# A minibinder against the Shewanella Rho-binding antiterminator

A valine flanked by an alanine and a histidine marks the binding site on this target, the Rho-binding antiterminator from Shewanella. It sits in a loop beside strands that carry several arginines. The binder is a 91-residue minibinder.

Target sequence: MQSYTPINCDHHDYIELACVRGYPLIIILTDGSEVRGRALTTETRADHSEWLVVKTAVHQRSIRLDSIAKISTDIEGASFSSINLK

Starting binder: GVIVELDATKLKKGEHRLIIEVREKKDGFTAIDSFNINVGKDKKKSEIEFPEEPPSVLELSGINLLRQEADDYEIIRIFVDGKLVKEEKNN

Predicted starting complex, target first:
């Protein structure tokens, strides 16, 4: 597992907005896996890594921001439809 | 929360792909999660806890109880290897 690399500030701002607005997200991780959940919040951990918390089917999942390849939302009026982070 | 039963005794022993879908009432969004599972032969009930970080393989056997915490779901669906094995509607 590689050390945390901060993401682009504009991308971070969109993720925070998604949490404030509660956007439904489709998240593609760098390993190719997909997560479908509703944005809840971001958090910073003691090692300064930043995480997106989403409500998935069974639990809340915490996803480290630098493991995200792409985020999409399919909600009318959203400030973005998709963001490529990698 | 809600408890959904999954009867793993009806699955072949070995590795399978589990997909859980939760459709929310408020806007119809379907939240999805998936896991690789390994099915054993034990027939006793167990409650499955999904940790914050998904395990590489989730062990299942017998009849399993999946606890879902969402209060506003419309439908929960569980697929194994792409086949629907459980559907629970909230009324």
């Amino acid at each position: 597992m590689q050390s945390y690399t901060p993401i682009n500030c504009d991308h971070h701002d969109y993720i925070e907005l998604a949490c404030v607005r509660g956007y439904p997200l489709i998240i593609i991780l760098t390993d190719g896996s997909e997560v479908r959940g509703r944005a809840l919040t971001t958090e910073t951990r003691a090692d300064h890594s930043e995480w997106l918390v989403v409500k998935t089917a069974v639990h809340q999942r915490s996803i480290r921001l630098d493991s995200i390849a792409k985020i999409s939302t399919d909600i009318e009026g959203a400030s973005f439809s998709s963001i490529n982070l990698k | 929360g809600v408890i959904v039963e999954l009867d793993a005794t009806k699955l072949k022993k070995g590795e399978h792909r589990l997909i859980i879908e939760v459709r929310e009432k408020k806007d119809g969004f379907t939240a999805i999660d998936s896991f690789n599972i390994n099915v054993g032969k034990d027939k006793k009930k167990s409650e499955i806890e999904f940790p914050e970080e998904p395990p590489s393989v989730l062990e299942l056997s017998g009849i399993n109880l999946l606890r879902q915490e969402a209060d506003d779901y419309e439908i929960i669906r569980i697929f194994v290897d792409g086949k629907l094995v459980k559907e629970e509607k909230n009324n």

All structures and changes in binding described here come from computational modelling of the interface, not from measurement. Each variant mutates the template, the best binder so far, and is compared with it.

## Strand 3 and the contacts around the target loop

A31D/I32L/F50N is predicted to destabilize the complex strongly. In the template, binder A31 rests on target T56, I32 pairs its backbone with target R36, and F50 covers target V58 and H59. The variant cannot be placed reliably. Putting polar groups at two nonpolar contacts is a plausible cause, though the mutations cannot be separated.

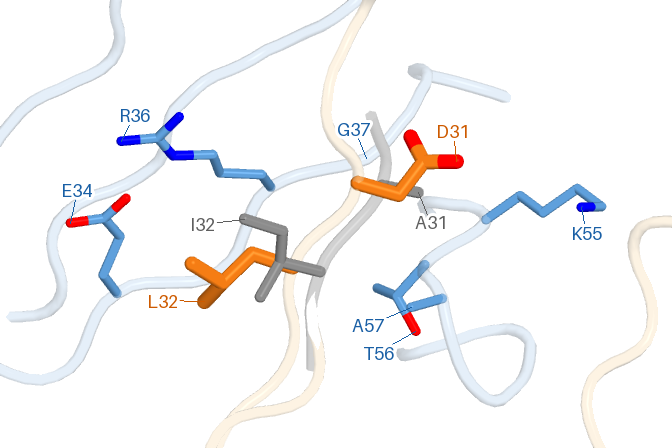
A31D and I32L near target R36, T56 and A57, with old side chains gray, new ones orange and target residues blue. The close-ups each come from a single predicted structure, whose polar contacts are dashed; the text follows the consensus of the predictions, so the two can differ.

Q68M is computed to be unfavorable. Binder Q68, on strand 6, hydrogen bonds to the backbone of target A57, which a methionine side chain cannot do. The variant's position is uncertain, so the bond may help hold this particular arrangement.

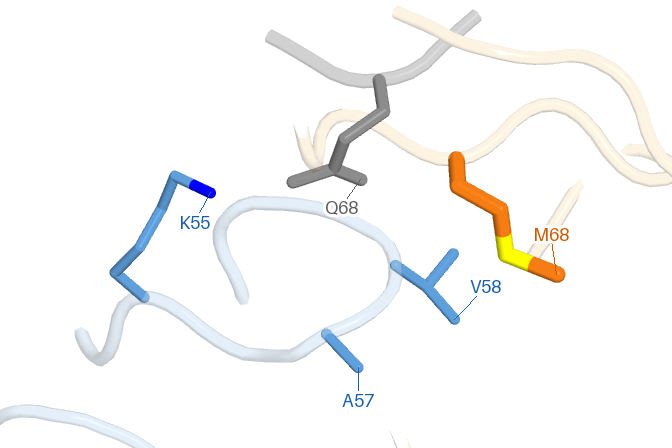
Q68M beside target K55, A57 and V58.

F50Y leaves predicted binding about the same and is not kept. Tyrosine covers target V58 and H59 as phenylalanine does, although a backbone hydrogen bond to H59 disappears. Either aromatic ring seems to serve.

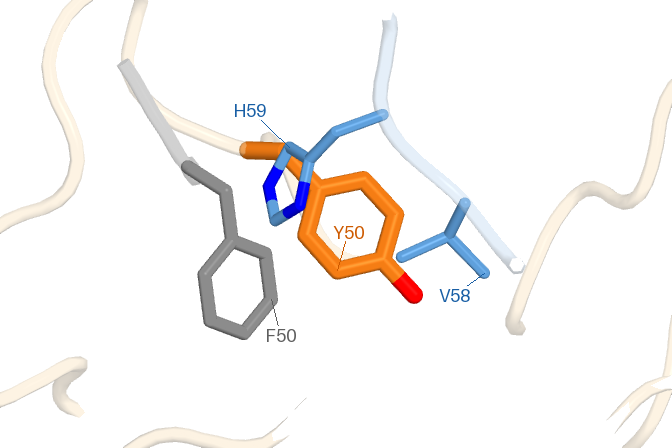
F50Y beside target V58 and H59.

F29I/E53F/Q68E is computed to be highly unfavorable. Binder F29 lies across target P24, R36 and G37, while E53 has no lasting contact. No dependable complex emerges. Isoleucine may cover that patch less well than a ring, and glutamate cannot donate the hydrogen bond that Q68 offers target A57.

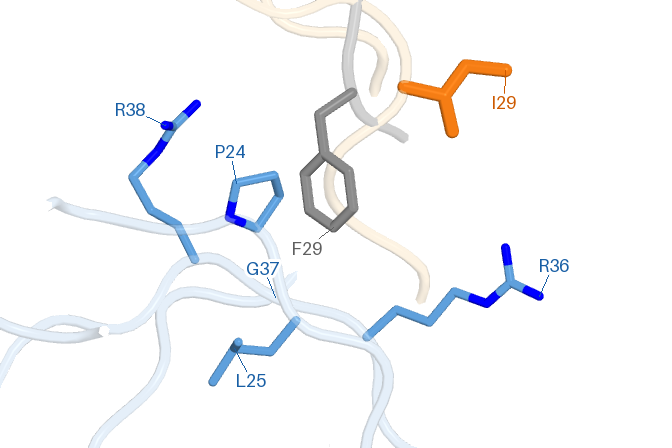
F29I near target P24, R36 and G37.

For I20M/I32L/P51V, the prediction is a large destabilization. Binder I20 contacts target A57 and V58, I32 lies along target R36, and P51 only grazes target H59. The replacements are all nonpolar, yet the binding mode becomes uncertain, suggesting that shape matters as well as hydrophobicity.

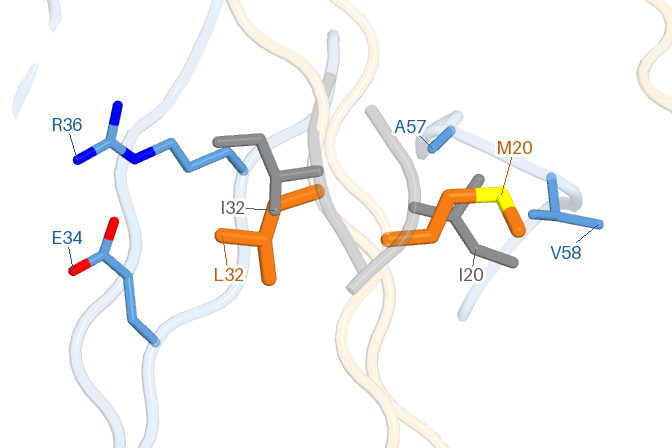
I32L and I20M with target R36, A57 and V58.

F50M/P51E/R67M is predicted to destabilize the complex. Binder E51 gains a salt bridge with target R61, M67 newly reaches target V58, and D33 bonds to the backbone of target H59. However, M50 keeps only its packing against H59, losing V58 and the backbone hydrogen bond. The missing ring may cost more than the additions return.

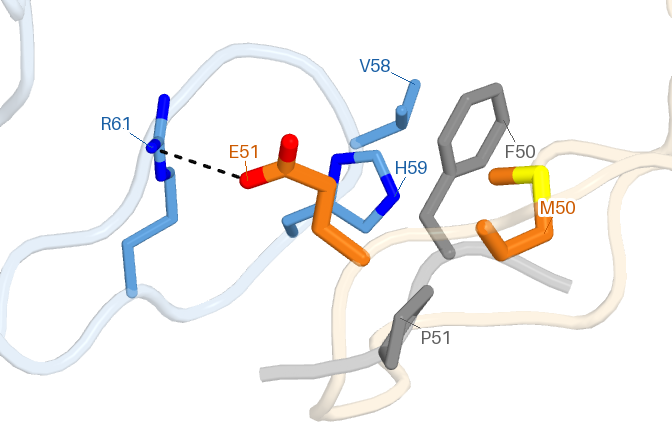
F50M and P51E with target V58, H59 and R61.

A31S/I32V/S34T is computed to be favorable and becomes the template. Binder S31 still rests on target T56, V32 keeps the pairing with target R36, and position 34 remains without a stable contact. Binder F50 loses its backbone bond to target H59. These contacts do not explain the gain, though valine and threonine generally suit β-strands.

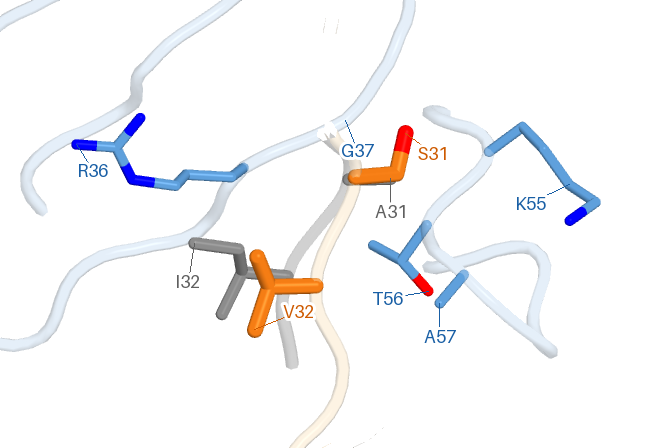
A31S and I32V near target R36, T56 and A57.

## Polar contacts and the region near target R38

V32I/D33M/F50Q is predicted to destabilize the complex severely, and the variant has no well-defined placement. Binder D33 hydrogen bonds to target T56 and to the backbone of A57 and V58, a role methionine cannot fill. Glutamine also removes the ring on target V58. Both changes are likelier causes than restoring the original isoleucine.

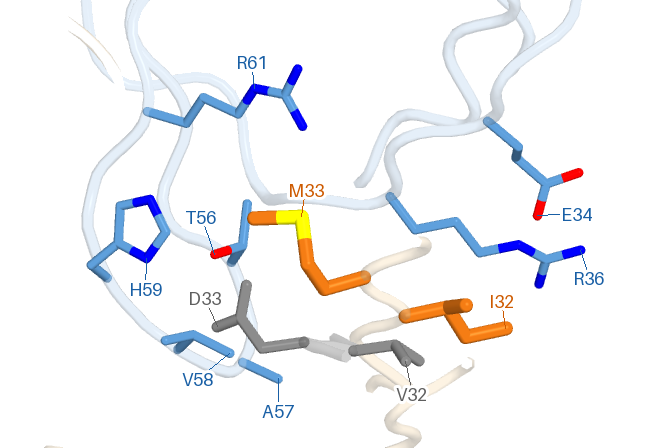
D33M and V32I with target R36, T56, A57 and V58.

D27E/F29L/F50D is computed to be very unfavorable. It lengthens the acid that pairs with target R38, removes the ring over target P24, R36 and G37, and puts a charge where F50 meets target V58. The modelled complex is unreliable, perhaps because both aromatic contacts go at once.

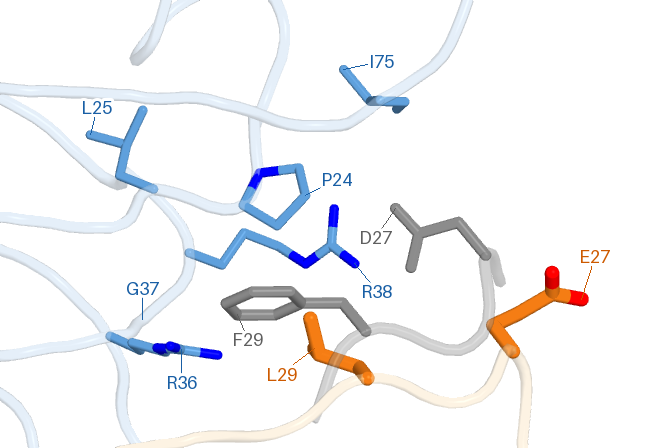
F29L and D27E near target P24, R36, G37 and R38.

With K26Y, computed binding is essentially unchanged, and the template stays. Binder K26 sits close to the like charge of target R38, whereas tyrosine makes no persistent contact. That repulsion apparently costs little.

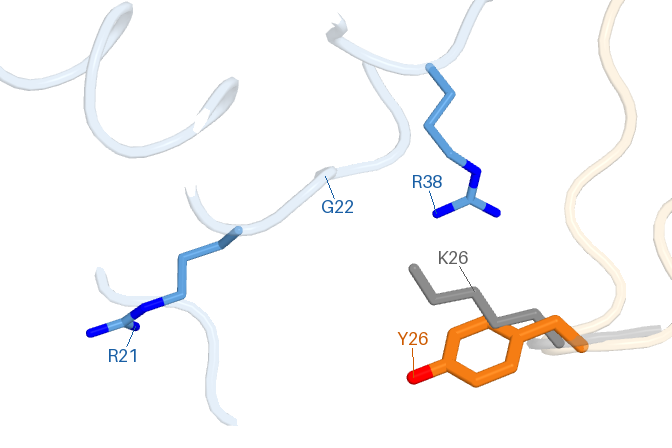
K26Y near target R21, G22 and R38.

E24D/D27N/D33H is predicted to be strongly destabilizing. Binder E24 and D27 both form salt bridges with target R38, and the variant shortens one and neutralizes the other. It also puts a bulkier histidine where D33 bonds to the target loop. With no trustworthy structure, the cost cannot be divided among them.

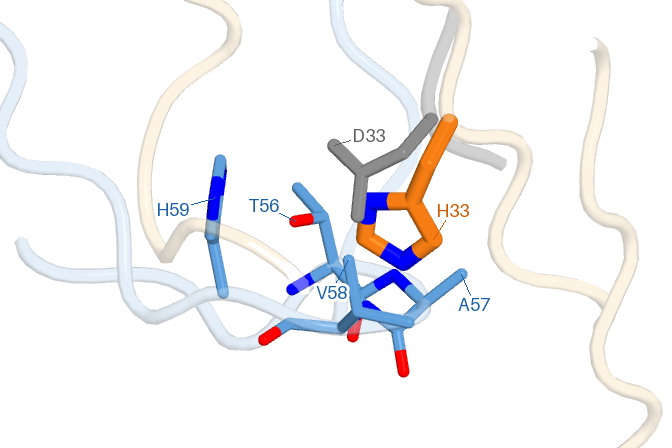
D33H laid onto the template's pose, beside target T56, A57, V58 and H59.

D27N/F29I/D33N is also computed to be highly unfavorable, and its binding mode is unresolved. Asparagine keeps roughly the shape of aspartate but lacks its charge, which could weaken the contacts with both target R38 and the target loop. The simultaneous loss of the binder's F29 ring is another possible cause.

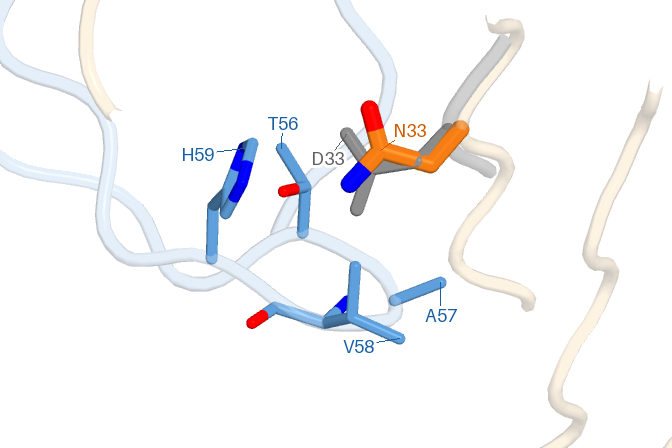
D33N laid onto the template's pose, beside target T56, A57, V58 and H59.

## Strand 6 and the target's strand edge

Q68M, now on the A31S/I32V/S34T background, is predicted to stabilize the complex greatly and is carried forward. Here Q68 only brushes target A57, so there is no hydrogen bond to give up, and methionine settles against target V58.

The binder also shifts. Its S31 reaches target A57, and its D33 nestles against target T56 and trades a hydrogen bond to the A57 backbone for one to H59. Binder I20 leaves target A57, and K26 moves away from target R38. The contrast with the earlier Q68M suggests that a mutation's value depends on what the old residue does in that template.

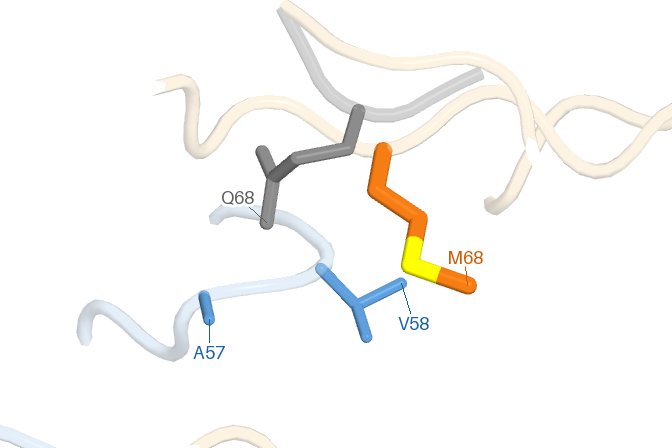
Q68M beside target A57 and V58, with the old binder laid onto the new pose.

V32F/T34S/E53D is computed to be strongly unfavorable. Binder F32 keeps the pairing with target R36 and also reaches target E34. Binder S34 retains the hydrogen bonds that T34 now makes to target E34 and R61, but loses contact with target S33. Binder D53 keeps a salt bridge with target R45 but leaves W51, and D33 comes away from target V58. Looser packing may underlie the loss.

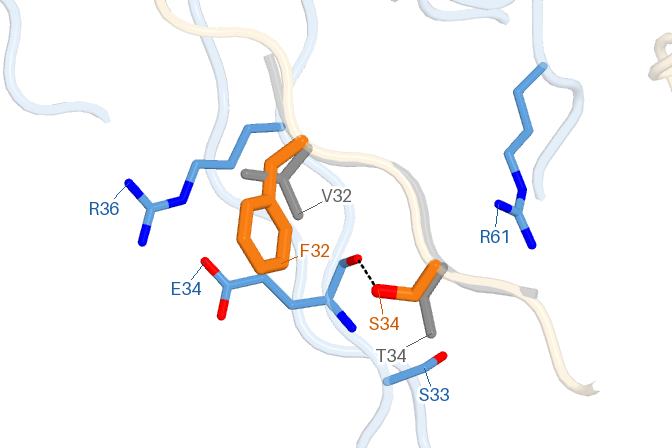
V32F and T34S with target S33, E34, R36 and R61.

V32K alone is predicted to destabilize the complex substantially. Lysine preserves the backbone pairing with target R36 and adds a salt bridge to target E34. Elsewhere, binder P54 and S56 gain contacts with target W51 and R61 respectively, while E53 leaves W51 and F50 loses its backbone bond to target H59. A β-branched residue may support this strand better, and a positive charge beside R36 may offset the new salt bridge.

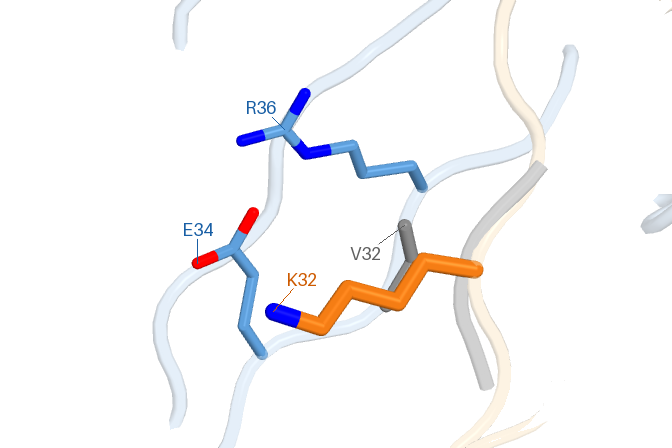
V32K beside target E34 and R36.

R17H/E24P/F29Y has little computed effect and is not adopted. Binder R17 and E24 have only marginal contacts in this template, and their replacements have no steady ones. Binder Y29 stays on target P24 but leaves G37 and R38, and D27 loses its salt bridge with R38. This edge of the interface appears tolerant in the shifted arrangement.

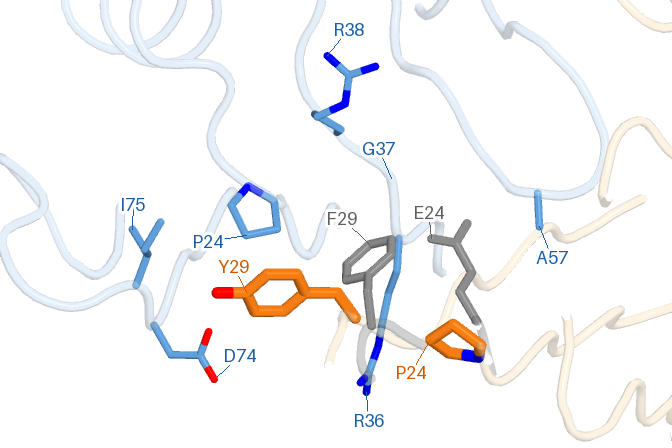
F29Y and E24P near target P24, G37, R38 and A57.

## The binder's 50s loop and its neighbors

T30L/P54F/P55D is predicted to stabilize the complex and becomes the template. Where P54 only skims target H59 and R61, F54 lies against target L29, S33 and V35 and pairs its backbone with target S62. Binder D55 newly touches target M1, while position 30 stays peripheral.

Binder R17 also gains a hydrogen bond to target S33, D33 reaches target R61, and F35 reaches target V58, as several contacts with target H59 fall away. Covering a largely nonpolar patch and freeing a backbone NH from proline make P54F the likeliest contributor, although it is not tested alone.

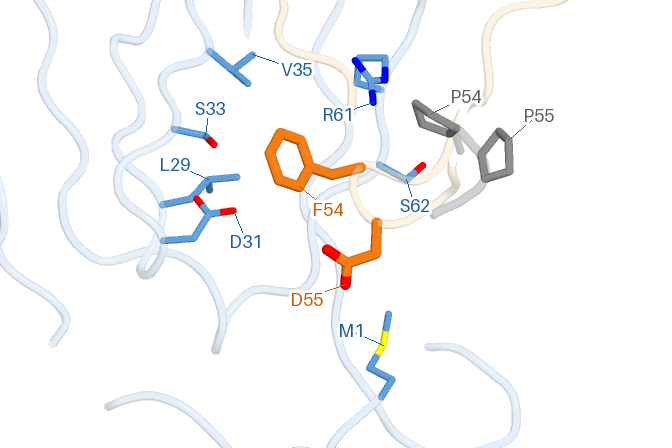
P54F and P55D with target M1, L29, S33, V35 and S62, with the old binder laid onto the new pose.

V32S/F35V/E52Y is computed to be unfavorable by a wide margin. Binder S32 keeps its contacts with target R36, but V35 no longer reaches target V58 and R61, and Y52 loses the backbone bonds that E52 makes to target R61 and S62. Binder R17 lets go of target D31 and S33, and D33 swaps its hydrogen bond from target T56 to H59. Small gains at binder F29 and S31 apparently do not compensate.

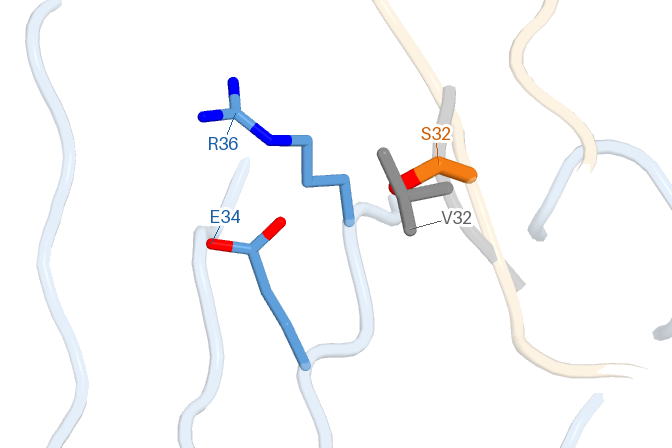
V32S beside target E34 and R36.

## What the predictions favor at this site

The best design combines A31S/I32V/S34T, Q68M and T30L/P54F/P55D. Its interface is modelled with confidence, and it is predicted to bind far better than the starting binder.

Best design: GVIVELDATKLKKGEHRLIIEVREKKDGFLSVDTFNINVGKDKKKSEIEFPEEFDSVLELSGINLLRMEADDYEIIRIFVDGKLVKEEKNN

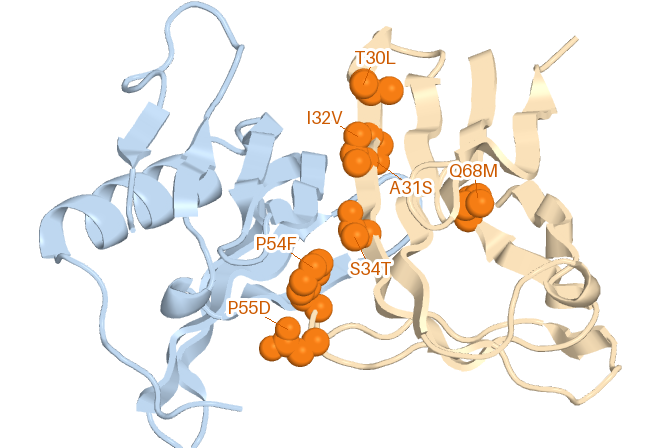
The whole final complex, with the target pale blue, the binder pale orange and side chains that differ from the start as orange spheres.

The predictions favor surrounding target V58 with nonpolar side chains: binder I20, F35, an aromatic ring at 50 and, once strand 3 carries S31, V32 and T34, methionine at 68. Binder F54 covers another patch at target L29 and V35, and a ring at 29 meets target P24.

Backbone hydrogen bonds align the partners, joining binder V32 to target R36, binder E52 and F54 to target S62, and binder E69 and A70 to the target loop. Position 32 does best with a compact, β-branched residue. Binder D33 bonds to target T56 and R61, and every variant replacing it is computed to be unfavorable, though always alongside other mutations.

The models advise against lysine at 32, cast doubt on removing the rings at 29, 35 and 50, and give little reason to trade close packing for an extra salt bridge.